The target is a DUF1971 domain-containing protein from Nisaea: MSTGTGARPALPPGAQHYSSSPRFTEVTVPAKLTGLHRTKPGVWGRLVVEEGALTFIEPGPAEYTDRLAAGEVEVIAPERPHRVAVDGPVVFLVEFYRE

The starting design is an 89-residue minibinder: ESAEEFFERLMEEALKEFEELIKDIEASGGSRTSEEYQKLFDEVTEEVISELERRGFSREEIKKLLKKFANAFGDKLLNIHFKDDEEDE

This is the structural model for those sequences.
Amino acid sequence: MSTGTGARPALPPGAQHYSSSPRFTEVTVPAKLTGLHRTKPGVWGRLVVEEGALTFIEPGPAEYTDRLAAGEVEVIAPERPHRVAVDGPVVFLVEFYRE
Amino acid sequence: ESAEEFFERLMEEALKEFEELIKDIEASGGSRTSEEYQKLFDEVTEEVISELERRGFSREEIKKLLKKFANAFGDKLLNIHFKDDEEDE
């Protein structure tokens, strides 16, 4: 379930997929992803959960959290600090887009 | 060769191959799929598990080494897409 405010970011109409990460699991998720990080300018992401669940987190004064289960997706806007919390079985990947 | 030497050699080889895949993405405008990265990742993890089990390492020890590989692999991935800044320290 998510908590948060109004509209979430959406991929711009001209954004094009240019790369994807490999699939990660609860054993293989890199510390970079569970720690706070952000994409380069102009780089959008789609966090895609294929199995299990994880929690997407954007820290801040109005912290946003979203629990994603299999088949669910979170869009990641450029340069926004975020991380994932992995506390159980999961298979996920990140798709990367540029305008 | 010790298990640590085996792991470091395998990790160095795998990360070099991953860097070649990164170059292909940059040269091709980003047409690579997760399957090529996944295949490399699977091959390394399978080789680590097989060799360390043969040497009698515990499941927990094997998991720690796999996480170390995943962290190194993730650093290479982040150089492409994620900002390299002080939040990593």

The binder's second helix meets target Ser20, Pro22, Arg23 and Thr28. Its third helix runs from target Val27 past Lys32 to Tyr18 and Phe96, and a short binder strand then pairs with the target backbone at Arg38. All structures and binding effects here are computed predictions, so experiments might show something different. Mutations are always in the binder, and each variant is made from, and compared with, the best design so far.

Suppose only variants that improve binding are worth making. Does D84S qualify?

Result: It doesn't; predicted binding is flat. Neither aspartate nor serine at this strand position keeps a steady contact with the target. A few contacts appear elsewhere without apparent benefit, and the binder keeps Asp84.

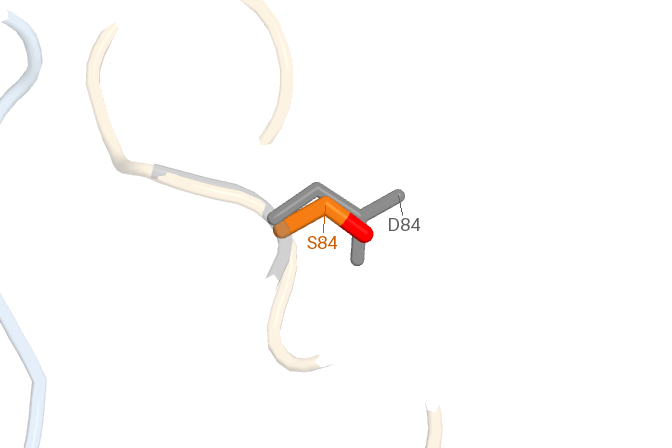
D84S is shown with the old side chain gray and the new one orange; target residues are blue in close-ups, but none is near enough to appear here. The close-ups each come from a single predicted structure, whose polar contacts are dashed; the text follows the consensus of the predictions, so the two can differ.

Assume K63D is introduced. Is binding predicted to drop?

Result: No, it is predicted to rise, and K63D is carried forward. Lysine and aspartate both rest against target Val27 from the third helix. The charge reversal may suit the surroundings, but the contacts do not explain the gain.

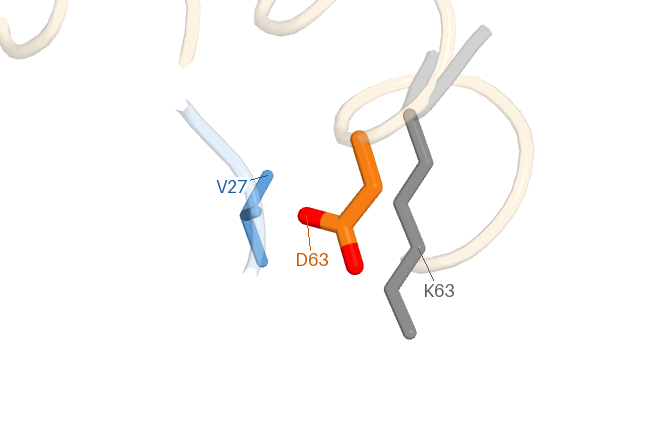
K63D is shown beside target Val27.

Would Y37F be a step backward for this binder?

Result: No, it is a predicted step forward, and it is kept. Either ring on the second helix only grazes target Ser19, Ser20 and Pro22. Binder Phe73 gains contact with target Phe24, so removing the hydroxyl may help nearby nonpolar groups settle together.

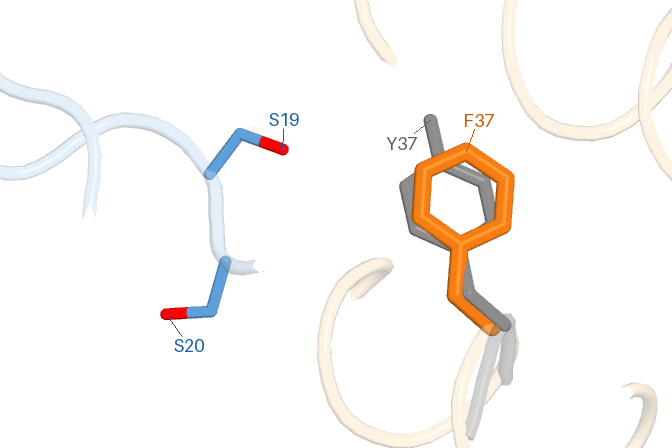
Y37F is shown with target Ser19 and Ser20.

Might the variant with D63V, A70T, F73L and D88N be expected to bind more poorly?

Result: Yes, far poorer binding is expected. Binder Thr70 adds a hydrogen bond to the backbone of target Thr28, but Leu73 loses the phenylalanine's packing against target Pro22 and Phe24. In the binder's tail, neutral Asn88 gives up a salt bridge to target Arg38. Either loss could matter, and the four mutations cannot be judged separately.

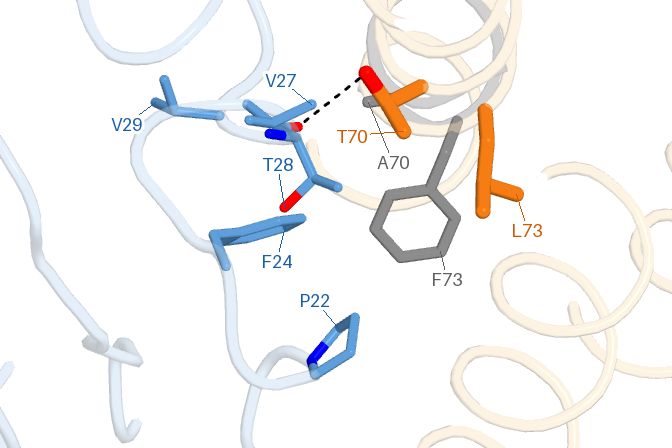
A70T and F73L are shown with target Pro22, Phe24 and Thr28.

Is the pairing of F73Y and L78V expected to enhance or reduce affinity?

Result: It is expected to reduce it greatly. On the binder's third helix, Tyr73 keeps target Pro22 but loses Phe24, while Val78 touches target Lys32 in place of Leu33. An added hydroxyl and a shorter side chain may both fit this nonpolar patch less well.

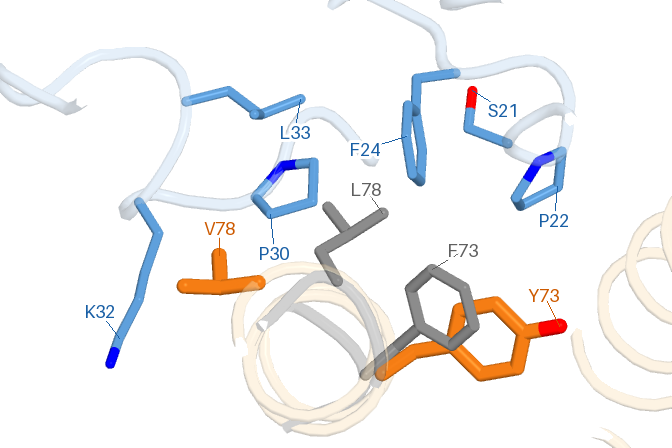
F73Y and L78V are shown with target Pro22, Phe24, Lys32 and Leu33.

Would a variant with Q38F, D63S, L66I and K83R bind better or worse than the best design so far?

Result: Far worse, by prediction. Binder Phe38 still touches target Pro22 but cannot make glutamine's hydrogen bond to the backbone of target Arg23. Binder positions 63 and 66 both let go of target Val27. Binder Arg83 adds contacts with target Lys32 and Lys40, which apparently do not compensate.

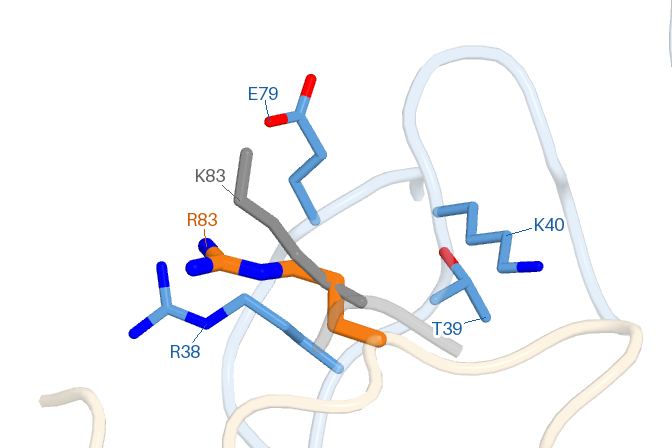
K83R is shown with target Arg38, Thr39, Lys40 and Glu79.

If the budget covers only improvements in binding, does L77F qualify?

Result: It doesn't; predicted binding goes down. Leucine at this third-helix position has no steady partner, whereas phenylalanine lies against target Ser20, Ser21 and Pro22. However, the hydrogen bond from binder Gln38 moves from the backbone of target Arg23 to Ser21, suggesting that the ring disturbs a useful arrangement.

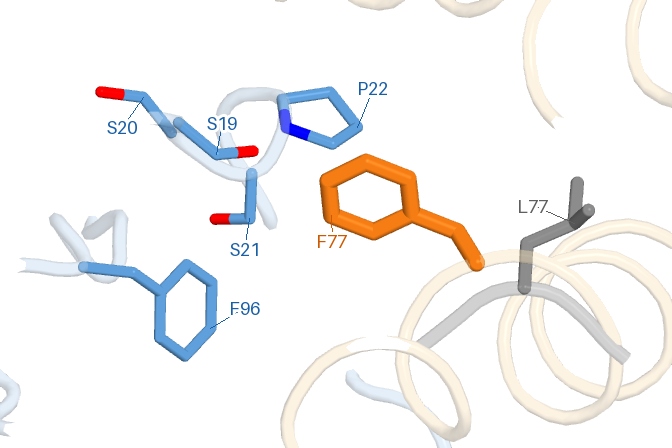
L77F is shown with target Ser20, Ser21 and Pro22.

Assume Q38W and D88E are introduced together. Is binding predicted to drop?

Result: Yes, it is predicted to drop sharply. Binder Trp38 hydrogen-bonds to target Ser19 and covers Ser20 through Pro22, abandoning Arg23, while binder Ser34 loses target Ser20. The bulky ring may displace the second helix. Binder Glu88 also lacks the aspartate's salt bridge to target Arg38, despite keeping the charge.

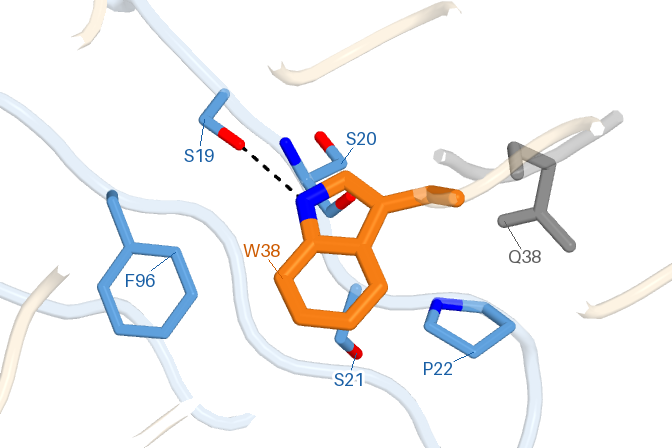
Q38W is shown with target Ser19 through Pro22, with the old binder laid onto the new pose.

Would combining A70L, G74Y, L78T and K83W be a step backward?

Result: Yes, modelled binding worsens greatly. The variant cannot be placed reliably on the target, so its contacts are unknown. Beforehand, binder Ala70 sits against target Thr28, and binder Gly74 lies close to target Pro30 and Lys32. Enlarging such small residues could crowd the interface, though the other two mutations may contribute.

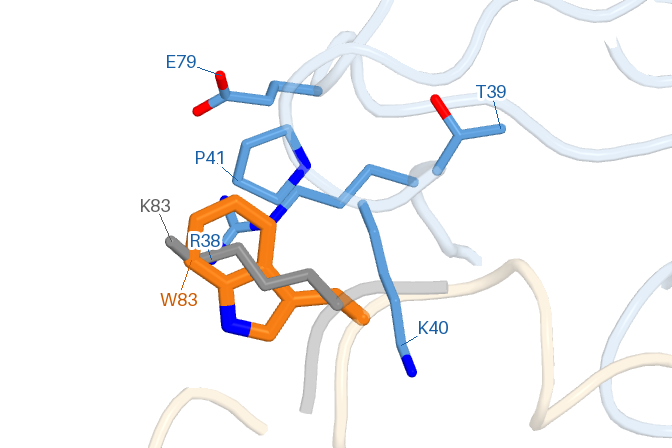
K83W is shown with target Arg38, Lys40, Pro41 and Glu79.

Might F73R with K83T be expected to weaken binding?

Result: Yes, much weaker binding is expected. Binder Arg73 loses the ring's contacts with target Pro22 and Phe24, a surface with little to offer a charge. Binder Thr83 preserves backbone pairing with target Arg38 but no longer packs against it. Both changes may count.

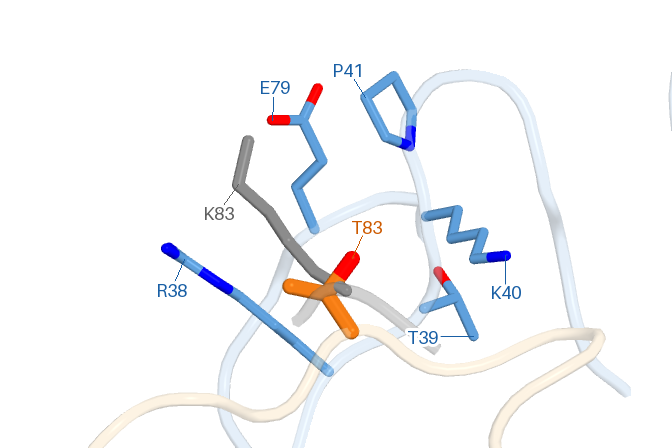
K83T is shown with target Arg38, Thr39, Lys40 and Glu79.

Are S31L and H81Y together expected to be affinity-enhancing or affinity-reducing?

Result: They are expected to be enhancing, and both are carried forward. Where serine has no lasting contact, binder Leu31 lies against target His17 and Tyr18 and pairs with the Tyr18 backbone. Binder Tyr81 retains histidine's packing against target Tyr18 and Phe96, and trades a hydrogen bond to Tyr18 for one to target Ser19. A broader hold on this target strand probably helps, though neither mutation is tested alone.

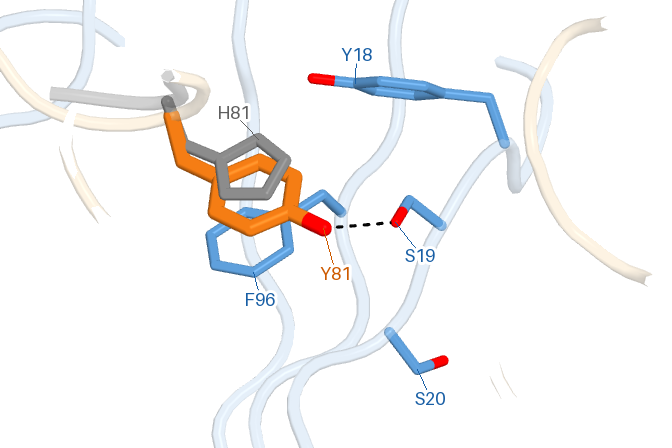
H81Y is shown with target Tyr18, Ser19, Ser20 and Phe96.

Would the variant carrying Q38S, D63E, N79L and I80R bind better or worse than the best design so far?

Result: It is predicted to bind far worse. Binder Ser38 keeps the hydrogen bond to target Arg23 but loses Pro22, and binder Glu63 leaves target Val27. Binder Leu79 lacks the asparagine's hydrogen bonds to target Lys32 and Lys40, while position 80 stays marginal. Several lost contacts may add up.

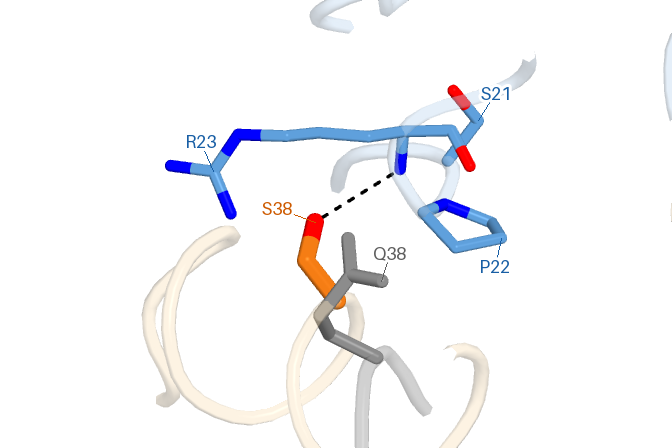
Q38S is shown with target Ser21, Pro22 and Arg23.

With room only for variants that improve binding, does K83Y qualify?

Result: It doesn't; computed binding falls steeply. Tyrosine maintains backbone pairing with target Arg38 and adds packing against target Pro41, but loses lysine's salt bridge to target Glu79 and its backbone hydrogen bond to target Lys32. The bridge between binder Asp85 and target Lys32 also disappears. Extra packing seems a poor exchange for these polar interactions.

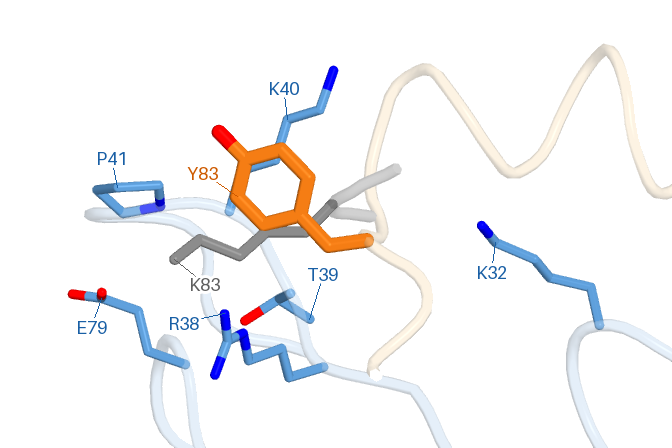
K83Y is shown with target Lys32, Arg38, Pro41 and Glu79.

Suppose F82R is introduced. Is binding predicted to drop?

Result: Yes, a drop is predicted. On the binder strand, Phe82 nestles among target Lys32, Leu33, His37, Arg38, Thr39 and Phe96. Arginine gives up that packing and brings a positive charge near target Lys32, so lost burial and repulsion are both plausible causes.

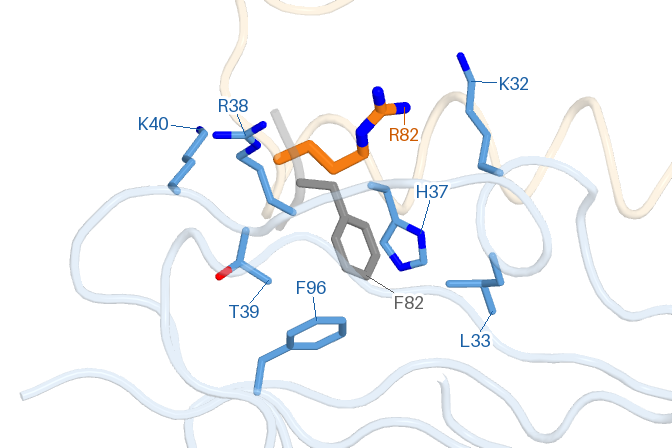
F82R is shown with target Lys32, Leu33, His37 and Phe96.

Would G29P, G30S, F41W and K83R together set this binder back?

Result: No, they are a predicted step forward, and all four are kept. In a binder loop where two glycines only brush target Tyr18, Pro29 now packs against it and Ser30 pairs with its backbone. Replacing glycines may also stiffen the loop. Binder Trp41 retains target Pro22 and Phe24 but loses Thr28, while binder Phe73 loses its packing. Binder Arg83 keeps the strand pairing without the salt bridge to target Glu79. The loop is a plausible source of the gain, but no mutation is isolated.

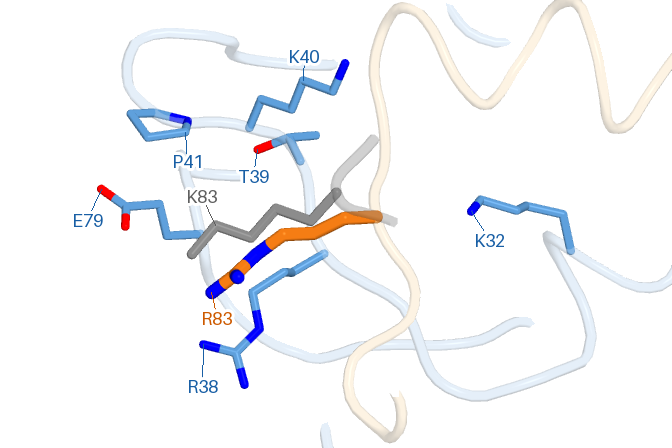
K83R is shown with target Lys32, Arg38, Lys40 and Glu79.

Might a variant with L77Y, L78H, N79S and F82Q be expected to bind more poorly?

Result: Yes, poorer binding is expected. Binder Tyr77 gains a hydrogen bond to the backbone of target Ser20, and binder His78 still touches target Phe24 and Leu33. However, binder Ser79 loses the bonds to target Lys32 and Lys40, and binder Gln82 reaches only target Lys32 and His37. Removing the ring at position 82 may again be costly.

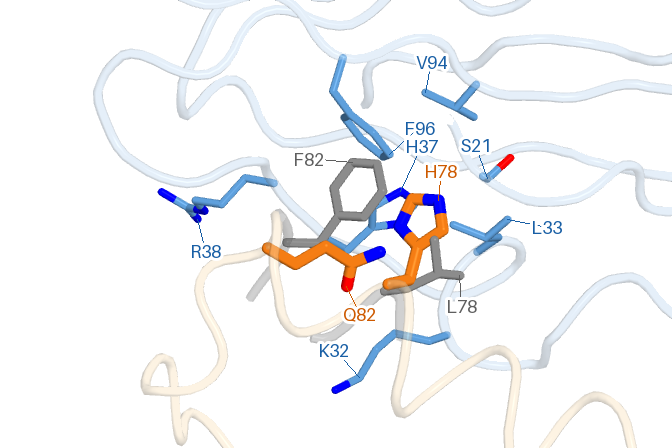
F82Q and L78H are shown with target Lys32, Leu33, His37 and Phe96.

Is D75E expected to enhance or reduce affinity?

Result: It is expected to do neither, so the binder keeps Asp75. The longer glutamate on the third helix retains target Lys32 and also reaches Pro30 and the Ala31 backbone. Losses elsewhere, including the pairing of binder Asp85 with target Leu36, may cancel the gain.

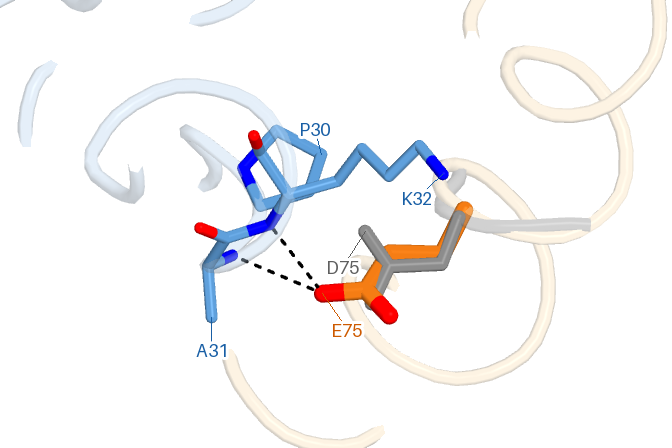
D75E is shown with target Pro30, Ala31 and Lys32.

Would the variant with P29M, S30E, L66R and D85G bind better or worse than the best design so far?

Result: Far worse, in the prediction. Binder positions 29 and 30 lose their hold on target Tyr18, and binder Leu31 loses its backbone bond there. Binder Arg66 leaves the nonpolar target Val27, while binder Gly85 loses both the pairing with target Leu36 and the salt bridge to target Arg38. The damage is probably shared across these regions.

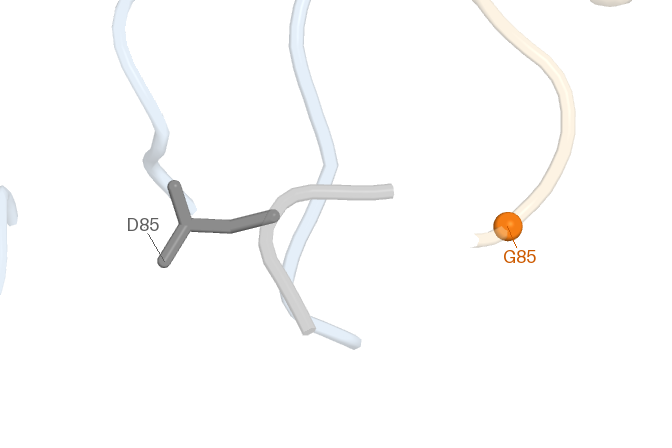
D85G is shown with the old binder laid onto the new pose and no target residue near enough to draw.

The best design overall carries G29P, G30S, S31L, Y37F, F41W, K63D, H81Y and K83R. It is predicted to bind far better than the start, with a confidently modelled interface. Its sequence is: ESAEEFFERLMEEALKEFEELIKDIEASPSLRTSEEFQKLWDEVTEEVISELERRGFSREEIDKLLKKFANAFGDKLLNIYFRDDEEDE

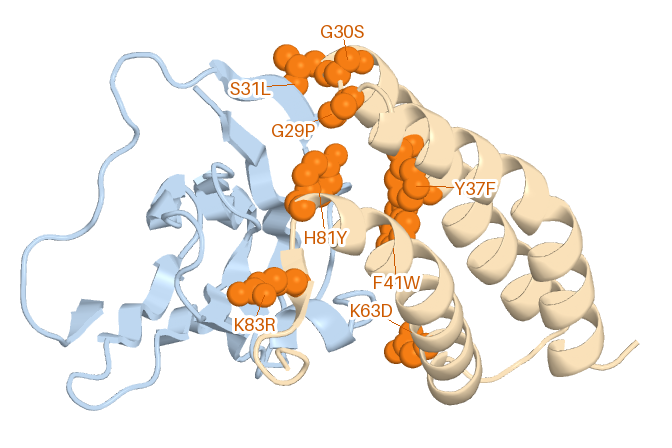
The whole complex is shown with the target pale blue, the binder pale orange and the side chains that differ from the start as orange spheres.

What does this target want from a binder?

The predictions favor backbone pairing at two places: binder Ser30 and Leu31 with target Tyr18, and binder Tyr81, Arg83 and Asp85 with target Lys40, Arg38 and Leu36. Packing supports both, with binder Pro29, Leu31 and Tyr81 gathered around target Tyr18, and binder Phe82 set against target Leu33, His37 and Phe96. Lysine or arginine at binder position 83 appears in every retained design.

Along the helices, the predictions favor aromatic binder residues at 37 and 41 near target Pro22, leucine at 78 against target Phe24 and Leu33, and glutamine at 38, which combines packing with a hydrogen bond to the target backbone. They also favor binder Asp63 over lysine beside target Val27, although the reason is unclear.

They disfavor arginine at binder position 82, tyrosine at 83 and phenylalanine at 77, each tested alone. Replacing binder Gln38, Leu66, Phe73, Leu78 or Asn79, or enlarging Ala70 and Gly74, also accompanies weaker predicted binding, but that evidence comes only from combined mutations. New contacts often fail to help when they displace existing hydrogen bonds or salt bridges.